User: The target is autophagy-related protein 8: MSSFKSEYPFEKRKAESERICSQFENRVPVICERAEKSDIPEVDRRKYLVPADLTVGQFVYVIRRRIKLPAEKAIFIFVNDTLPPTAALMFAVYQEHKDKDGFLYVKYSGENTFGSEENQ
The starting minibinder is: NKKKKEKSEDFEVVEEEEEEEEEEDPEAKKIFKLLRKEYEALKKKKNKSKREERILRIAEQALVQPLSALRNPKNRKFFLRLIRLIKALQ

A model of the two together, with the target as the first chain:
Amino acid sequence: MSSFKSEYPFEKRKAESERICSQFENRVPVICERAEKSDIPEVDRRKYLVPADLTVGQFVYVIRRRIKLPAEKAIFIFVNDTLPPTAALMFAVYQEHKDKDGFLYVKYSGENTFGSEENQ
Amino acid sequence: NKKKKEKSEDFEVVEEEEEEEEEEDPEAKKIFKLLRKEYEALKKKKNKSKREERILRIAEQALVQPLSALRNPKNRKFFLRLIRLIKALQ
Repeated sequence: MSSFKSEYPFEKRKAESERICSQFENRVPVICERAEKSDIPEVDRRKYLVPADLTVGQFVYVIRRRIKLPAEKAIFIFVNDTLPPTAALMFAVYQEHKDKDGFLYVKYSGENTFGSEENQ
Repeated sequence: NKKKKEKSEDFEVVEEEEEEEEEEDPEAKKIFKLLRKEYEALKKKKNKSKREERILRIAEQALVQPLSALRNPKNRKFFLRLIRLIKALQ
């Protein structure tokens, strides 16, 4: 379970996502959290208001900057245990994968903990 | 002076940012170039399996990493394995 989900009841999360979406057109609310057992830094801020037309690849760059990831570390992002296409818009990812509480949940990880552990 | 915006300020507001130009690393550039070549070939393949699609997406995110990521031997090994894997799918 997401740390954010465990800290806040559903109704508060839902109310917050609905409020923020009504205030900001062309942006999507994202919860971005570190995957367990990753060796990369954890961010202090988990809540992001992301331009709907930002690409996934651009978002990876943003997250690198926000977590102050050392230059020699790689970072990968996952949505529902899959890697979204880097050319996809965050709007498209949001529409397909948003939680019932109205947030898109993104996990990030270093190369050591790819969701492809089962990948052949 | 709208205090209502203080709650939106609890969100990290993301703006589009351009990636910074990286220092030269000819060895890392070679590896990225090889991976990009194999990625583009796999991308054009028709009727990819679910496994091939996952490998394609892994390669895509590897390709957005900075050149400096290859200073880490683990990442270098991962990139080289990925290149071999994609070549074998061709």
How does it sit?

Advisor: An extended binder loop pairs backbones with the target's Lys47 and Leu49, placing binder Phe11 and Val14 against largely hydrophobic patches. The binder's second helix and the residues after it cover another surface, around target Phe76, Leu83 and Thr86. All structures here are computed, and every statement about binding rests on a prediction of the interface, not a measurement.

User: The first trial mutates the binder with Glu19Trp, Glu20Gln, Ala62Gln and Asn72Met. What happens?

Advisor: Glu19 rests on target Tyr61, while the others only graze the target. Predicted binding is much weaker. No reliable pose emerges, so no single mutation can be blamed.

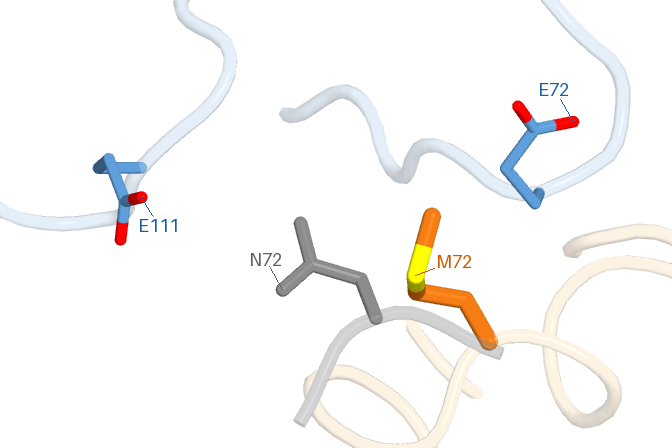
Asn72Met is shown near target Glu72 and Glu111, with the old side chain gray, the new one orange and target residues blue. Here and below, any dashes link polar atoms that lie close in one sampled model; the text follows the consensus of the predictions, so the two can differ.

User: What about Glu20Tyr with Ser68Phe?

Advisor: Glu20 brushes target Tyr61, and Ser68, in the third helix, touches target Ala71 and hydrogen-bonds to its backbone. The pair makes predicted binding much weaker. Tyr20 finds no steady partner, and Phe68 keeps the contact without the bond. The ring may be too bulky there.

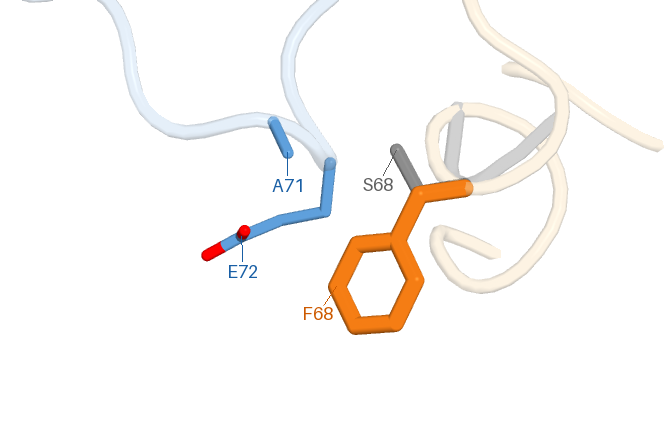
Ser68Phe is shown beside target Ala71 and Glu72.

User: And Gln65Met with Asn75Lys?

Advisor: Gln65 hydrogen-bonds to target Arg64 and the Ile75 backbone, and Asn75 to the backbone of target Glu72. Predicted binding comes out far weaker. Met65 lies against target Ala74 and Phe76, and Lys75 against Lys73 and Ala74, but those hydrogen bonds vanish. Packing probably cannot replace them.

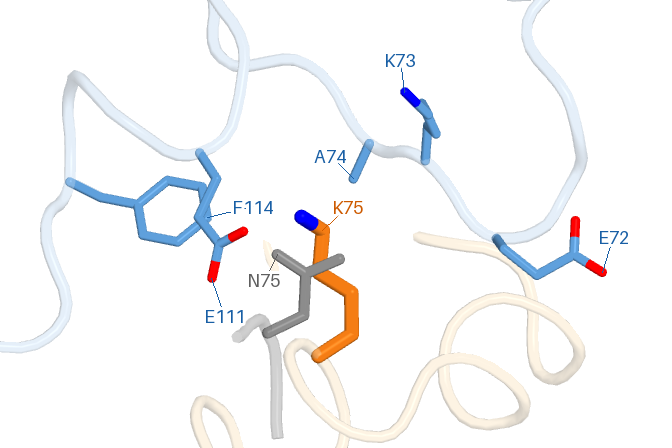
Asn75Lys is shown with target Glu72, Lys73, Ala74 and Glu111.

User: How do Phe11Glu and Asn72Lys fare?

Advisor: Phe11 nestles among target Glu16, Ile20, Lys47, Tyr48, Leu49 and Phe103, while Asn72 is peripheral. Predicted binding is weaker. Glu11 forms salt bridges with target Arg19 and Lys47, but loses much of the packing and approaches target Glu16. Lys72 also meets a like charge, target Lys73. Lost hydrophobic contact and repulsion may both contribute.

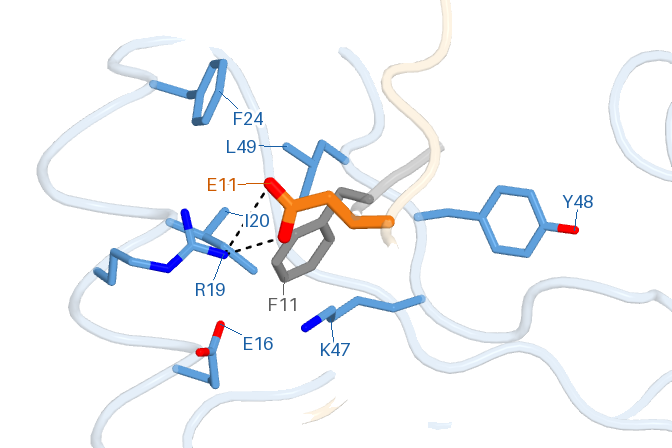
Phe11Glu is shown among target Glu16, Arg19, Ile20, Lys47 and Leu49.

User: What do Arg57Leu, Glu60Tyr, Gln65Tyr and Lys74Leu do?

Advisor: On the second helix, Arg57 lies against target Leu83 and Pro85, and Glu60 hydrogen-bonds to the target's Thr86 backbone. Gln65 bonds to target Arg64 and Ile75, and Lys74 skims target Glu111 and Asn112. The result is much weaker predicted binding, with no dependable pose. Removing several polar anchors together may be too much.

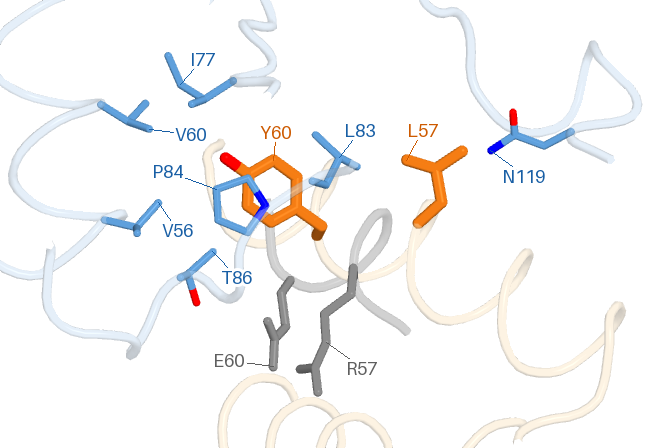
Glu60Tyr and Arg57Leu are shown near target Leu83, Pro84 and Thr86.

User: What about Val13Phe and Gln61Phe?

Advisor: Val13 grazes target Arg27, Leu49 and Arg66. Gln61 touches target Phe76 and Leu83 and hydrogen-bonds to the Ile77 backbone. Predicted binding weakens. Both rings pack more widely, Phe13 reaching target Phe24 and Phe61 reaching Val60, Pro84 and Thr86. Yet Phe61 cannot make the hydrogen bond, which may matter more.

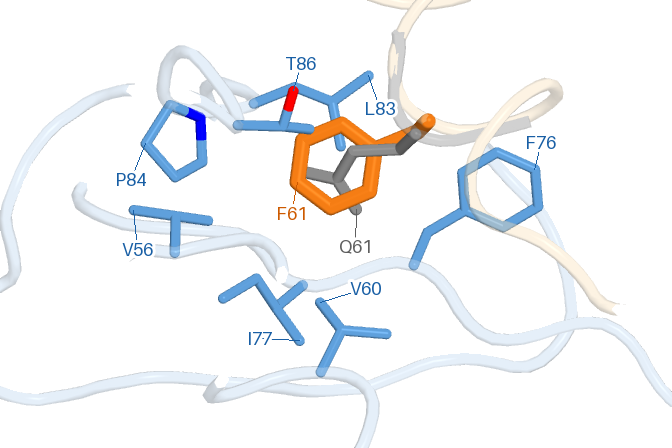
Gln61Phe is shown among target Val60, Phe76, Ile77 and Leu83.

User: And Ser8Ala, Arg57Tyr, Glu60Gln and Ala62Ile?

Advisor: Ser8 has no steady partner, Ala62 brushes target Phe76, and Arg57 and Glu60 hold the target stretch from Leu83 to Thr86. Here predicted binding is far weaker. The pose is too uncertain to read, though disturbing that stretch is a plausible cause.

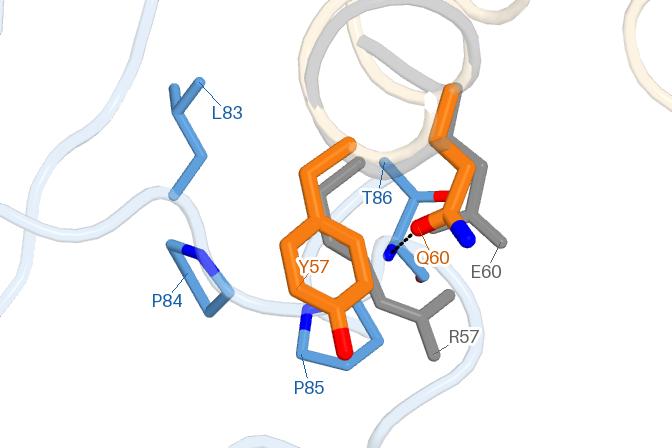
Glu60Gln and Arg57Tyr are shown beside target Leu83, Pro85 and Thr86.

User: How about Ser8Asp, Val14Ala, Arg57Glu and Arg71Lys?

Advisor: Val14 sits against target Tyr48, Val50, Pro51 and Val62, and Arg57 against Leu83 and Pro85. Ser8 and Arg71 make little contact. Predicted binding becomes much weaker, and no trustworthy pose remains. Alanine would probably underfill the hydrophobic patch, but the charge reversal at 57 could also be responsible.

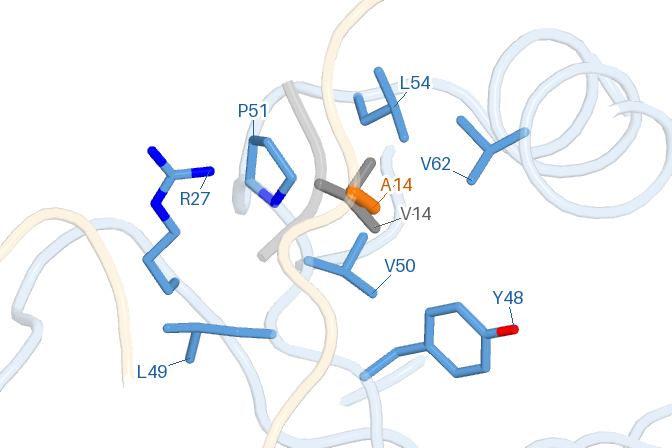
Val14Ala is shown among target Tyr48, Val50, Pro51 and Val62.

User: What comes of Lys7Ala, Glu15Arg, Arg57Glu and Glu60Tyr?

Advisor: Lys7 has no lasting contact, Glu15 forms a salt bridge with target Arg27, and Arg57 and Glu60 meet target Pro85 and Thr86, respectively. Far weaker predicted binding follows, without a credible pose. Arg15 might repel target Arg27, though the helix mutations confound that reading.

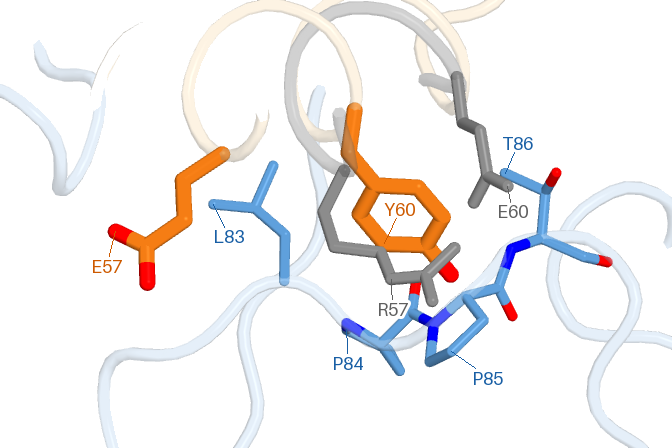
Glu60Tyr and Arg57Glu, laid onto the earlier design's pose, are shown near target Leu83, Pro85 and Thr86.

User: What about Val13Thr with Ser68Ala?

Advisor: Val13 only skims the target, and Ser68 hydrogen-bonds to the target's Ala71 backbone. Predicted binding is stronger, making this the running best. Thr13 stays marginal, Ala68 still touches target Ala71, and binder Pro66 joins it. Binder Glu18 gains a backbone hydrogen bond to target Tyr61. The serine's bond looks dispensable, and given Ser68Phe, small size may be what counts.

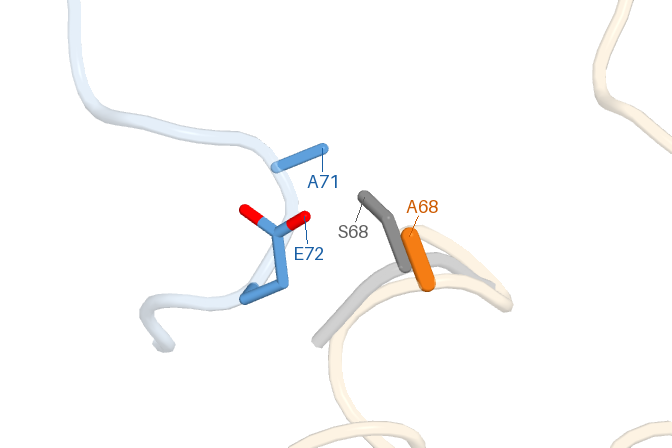
Ser68Ala is shown beside target Ala71 and Glu72.

User: On that design, what do Phe11Met and Glu17Arg do?

Advisor: Phe11 fills the patch around target Ile20 and Leu49. Glu17 touches target Tyr61 and pairs with Arg65. This time predicted binding is weaker. Met11 misses target Glu16 and Phe103, and Arg17 loses the salt bridge. A flexible chain probably fits less well than a ring, and arginine seems ill suited to a positive neighbor.

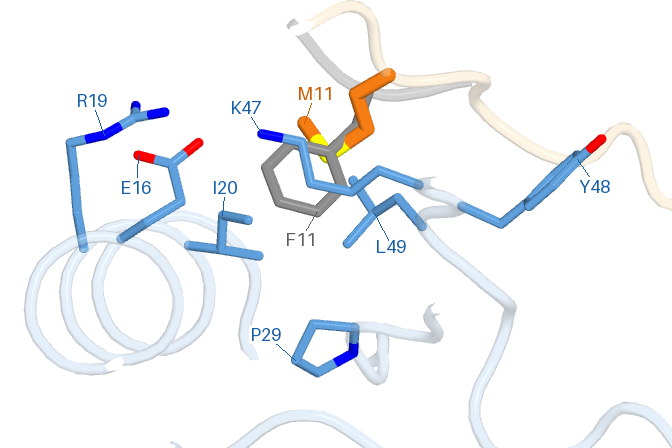
Phe11Met is shown among target Glu16, Ile20, Tyr48 and Leu49.

User: And Pro66Leu with Leu82Phe?

Advisor: Pro66 rests on target Arg64 and Ala71, while Leu82, in the fourth helix, grazes target Phe114. Predicted binding turns much weaker. The pose shifts: Phe82 meets target Ala74, Leu66 has no steady contact, and binder Ala68 and Ala69 let go of target Ala71. Proline's rigidity may be what positions this loop.

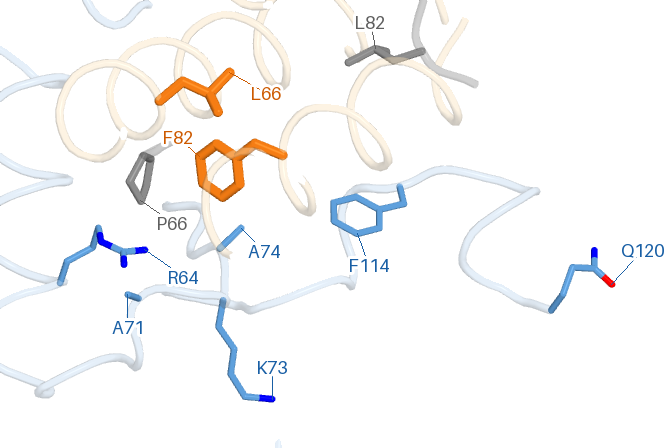
Pro66Leu and Leu82Phe are shown with target Arg64, Ala71, Ala74 and Phe114.

User: How do Glu12Asp and Ile58Val fare?

Advisor: Glu12 pairs backbones with target Lys47 and Leu49 and forms a salt bridge with Arg66. Ile58 touches target Leu83. The pair gives stronger predicted binding and becomes the running best. Both shorter residues keep those contacts, Asp12 also packs against target Arg66, and binder Phe11 gains a backbone hydrogen bond to target Arg45. The loop may sit more snugly, though neither mutation is isolated.

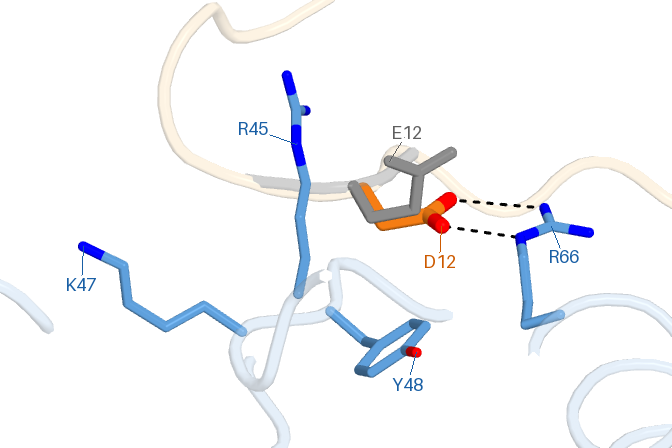
Glu12Asp is shown with target Arg45, Lys47, Tyr48 and Arg66.

User: What about Gln65Glu and Leu85Ala?

Advisor: Gln65 hydrogen-bonds to target Arg64 and Ile75, and Leu85 has no regular partner. Predicted binding is weaker than for the running best. Glu65 keeps the Ile75 bond and forms a salt bridge with Arg64, while Ala85 touches target Phe114. These contacts do not explain the loss.

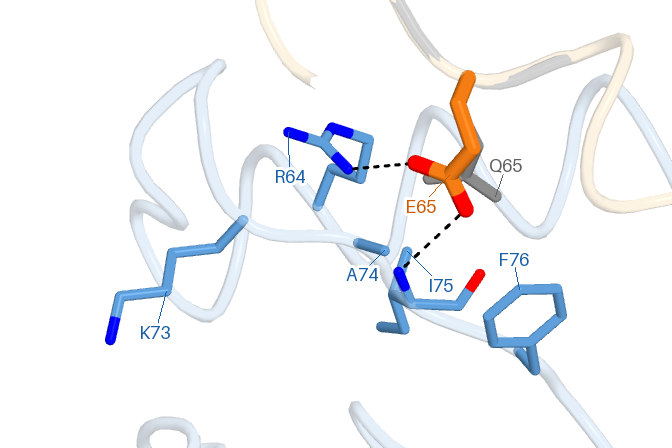
Gln65Glu is shown beside target Arg64, Ala74 and Ile75.

User: And Glu17Phe with Arg57Lys?

Advisor: Glu17 now pairs with target Arg65 and Arg66, and Arg57 lies on target Leu83 and Pro85. Predicted binding ends up far weaker. Phe17 trades its salt bridges for packing on target Gln58 and Tyr61, and Lys57 no longer reaches Pro85. Either loss could matter, as both positions figure in earlier setbacks.

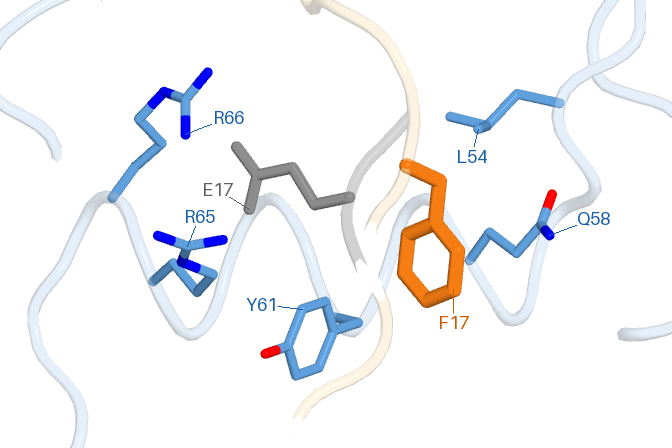
Glu17Phe is shown among target Gln58, Tyr61, Arg65 and Arg66.

User: What do Phe11Tyr, Glu19Pro, Val64Leu and Arg81Lys do?

Advisor: Phe11 occupies the patch by target Ile20, Glu19 touches target Tyr61, Val64 touches target Thr86, and Arg81 grazes target Gln120. Predicted binding is stronger, so all four join the running best. Tyr11 keeps most of the ring's packing and hydrogen-bonds to target Glu16. Leu64 extends to target Gly57 and Val60, Pro19 stays on Tyr61, and Lys81 remains marginal. The added bond and fuller packing are plausible reasons, but the credit cannot be divided.

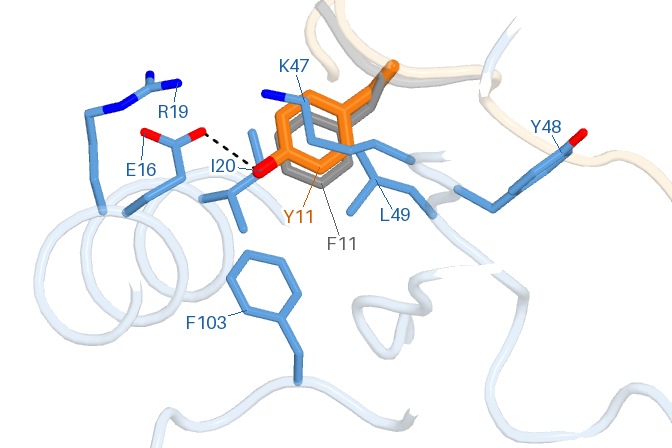
Phe11Tyr is shown among target Glu16, Ile20, Tyr48 and Leu49.

User: Which design is best overall?

Advisor: The one just described: NKKKKEKSEDYDTVEEEEPEEEEEDPEAKKIFKLLRKEYEALKKKKNKSKREERILRVAEQALLQPLAALRNPKNRKFFLKLIRLIKALQ
It carries Phe11Tyr, Glu12Asp, Val13Thr, Glu19Pro, Ile58Val, Val64Leu, Ser68Ala and Arg81Lys. Its predicted binding is much stronger than the starting design's, and its modelled interface is confident.

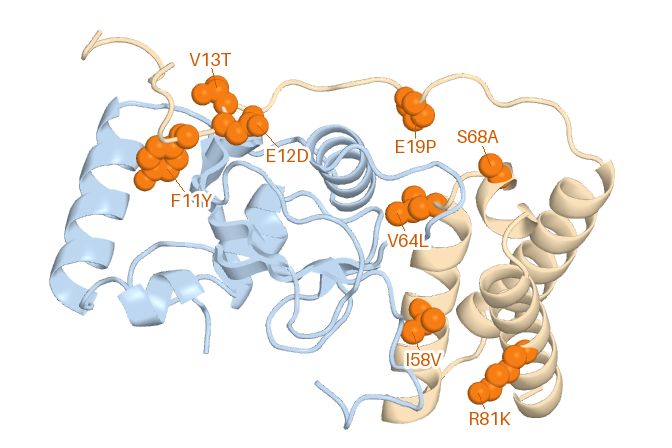
The whole final complex is shown with the target pale blue, the binder pale orange and side chains that differ from the start as orange spheres.

User: What does this target want from a binder?

Advisor: The predictions favor an extended loop paired with target Lys47 and Leu49, carrying an aromatic ring at binder position 11 and a hydrophobic residue such as valine at 14. They favor acids at 12 and 17, facing the target's Arg65 and Arg66 region.

On the other surface, they favor keeping binder Arg57 against target Leu83 and Pro85, and Glu60, Gln61, Gln65 and Asn75 as partners for the target's backbone. Leucine suits position 64, proline 66 and a small residue 68.

They disfavor losing the ring at 11, replacing Arg57 even with lysine, putting bulk at 68, and trading polar anchors for hydrophobic contact. Since every trial combines mutations, each preference remains an inference.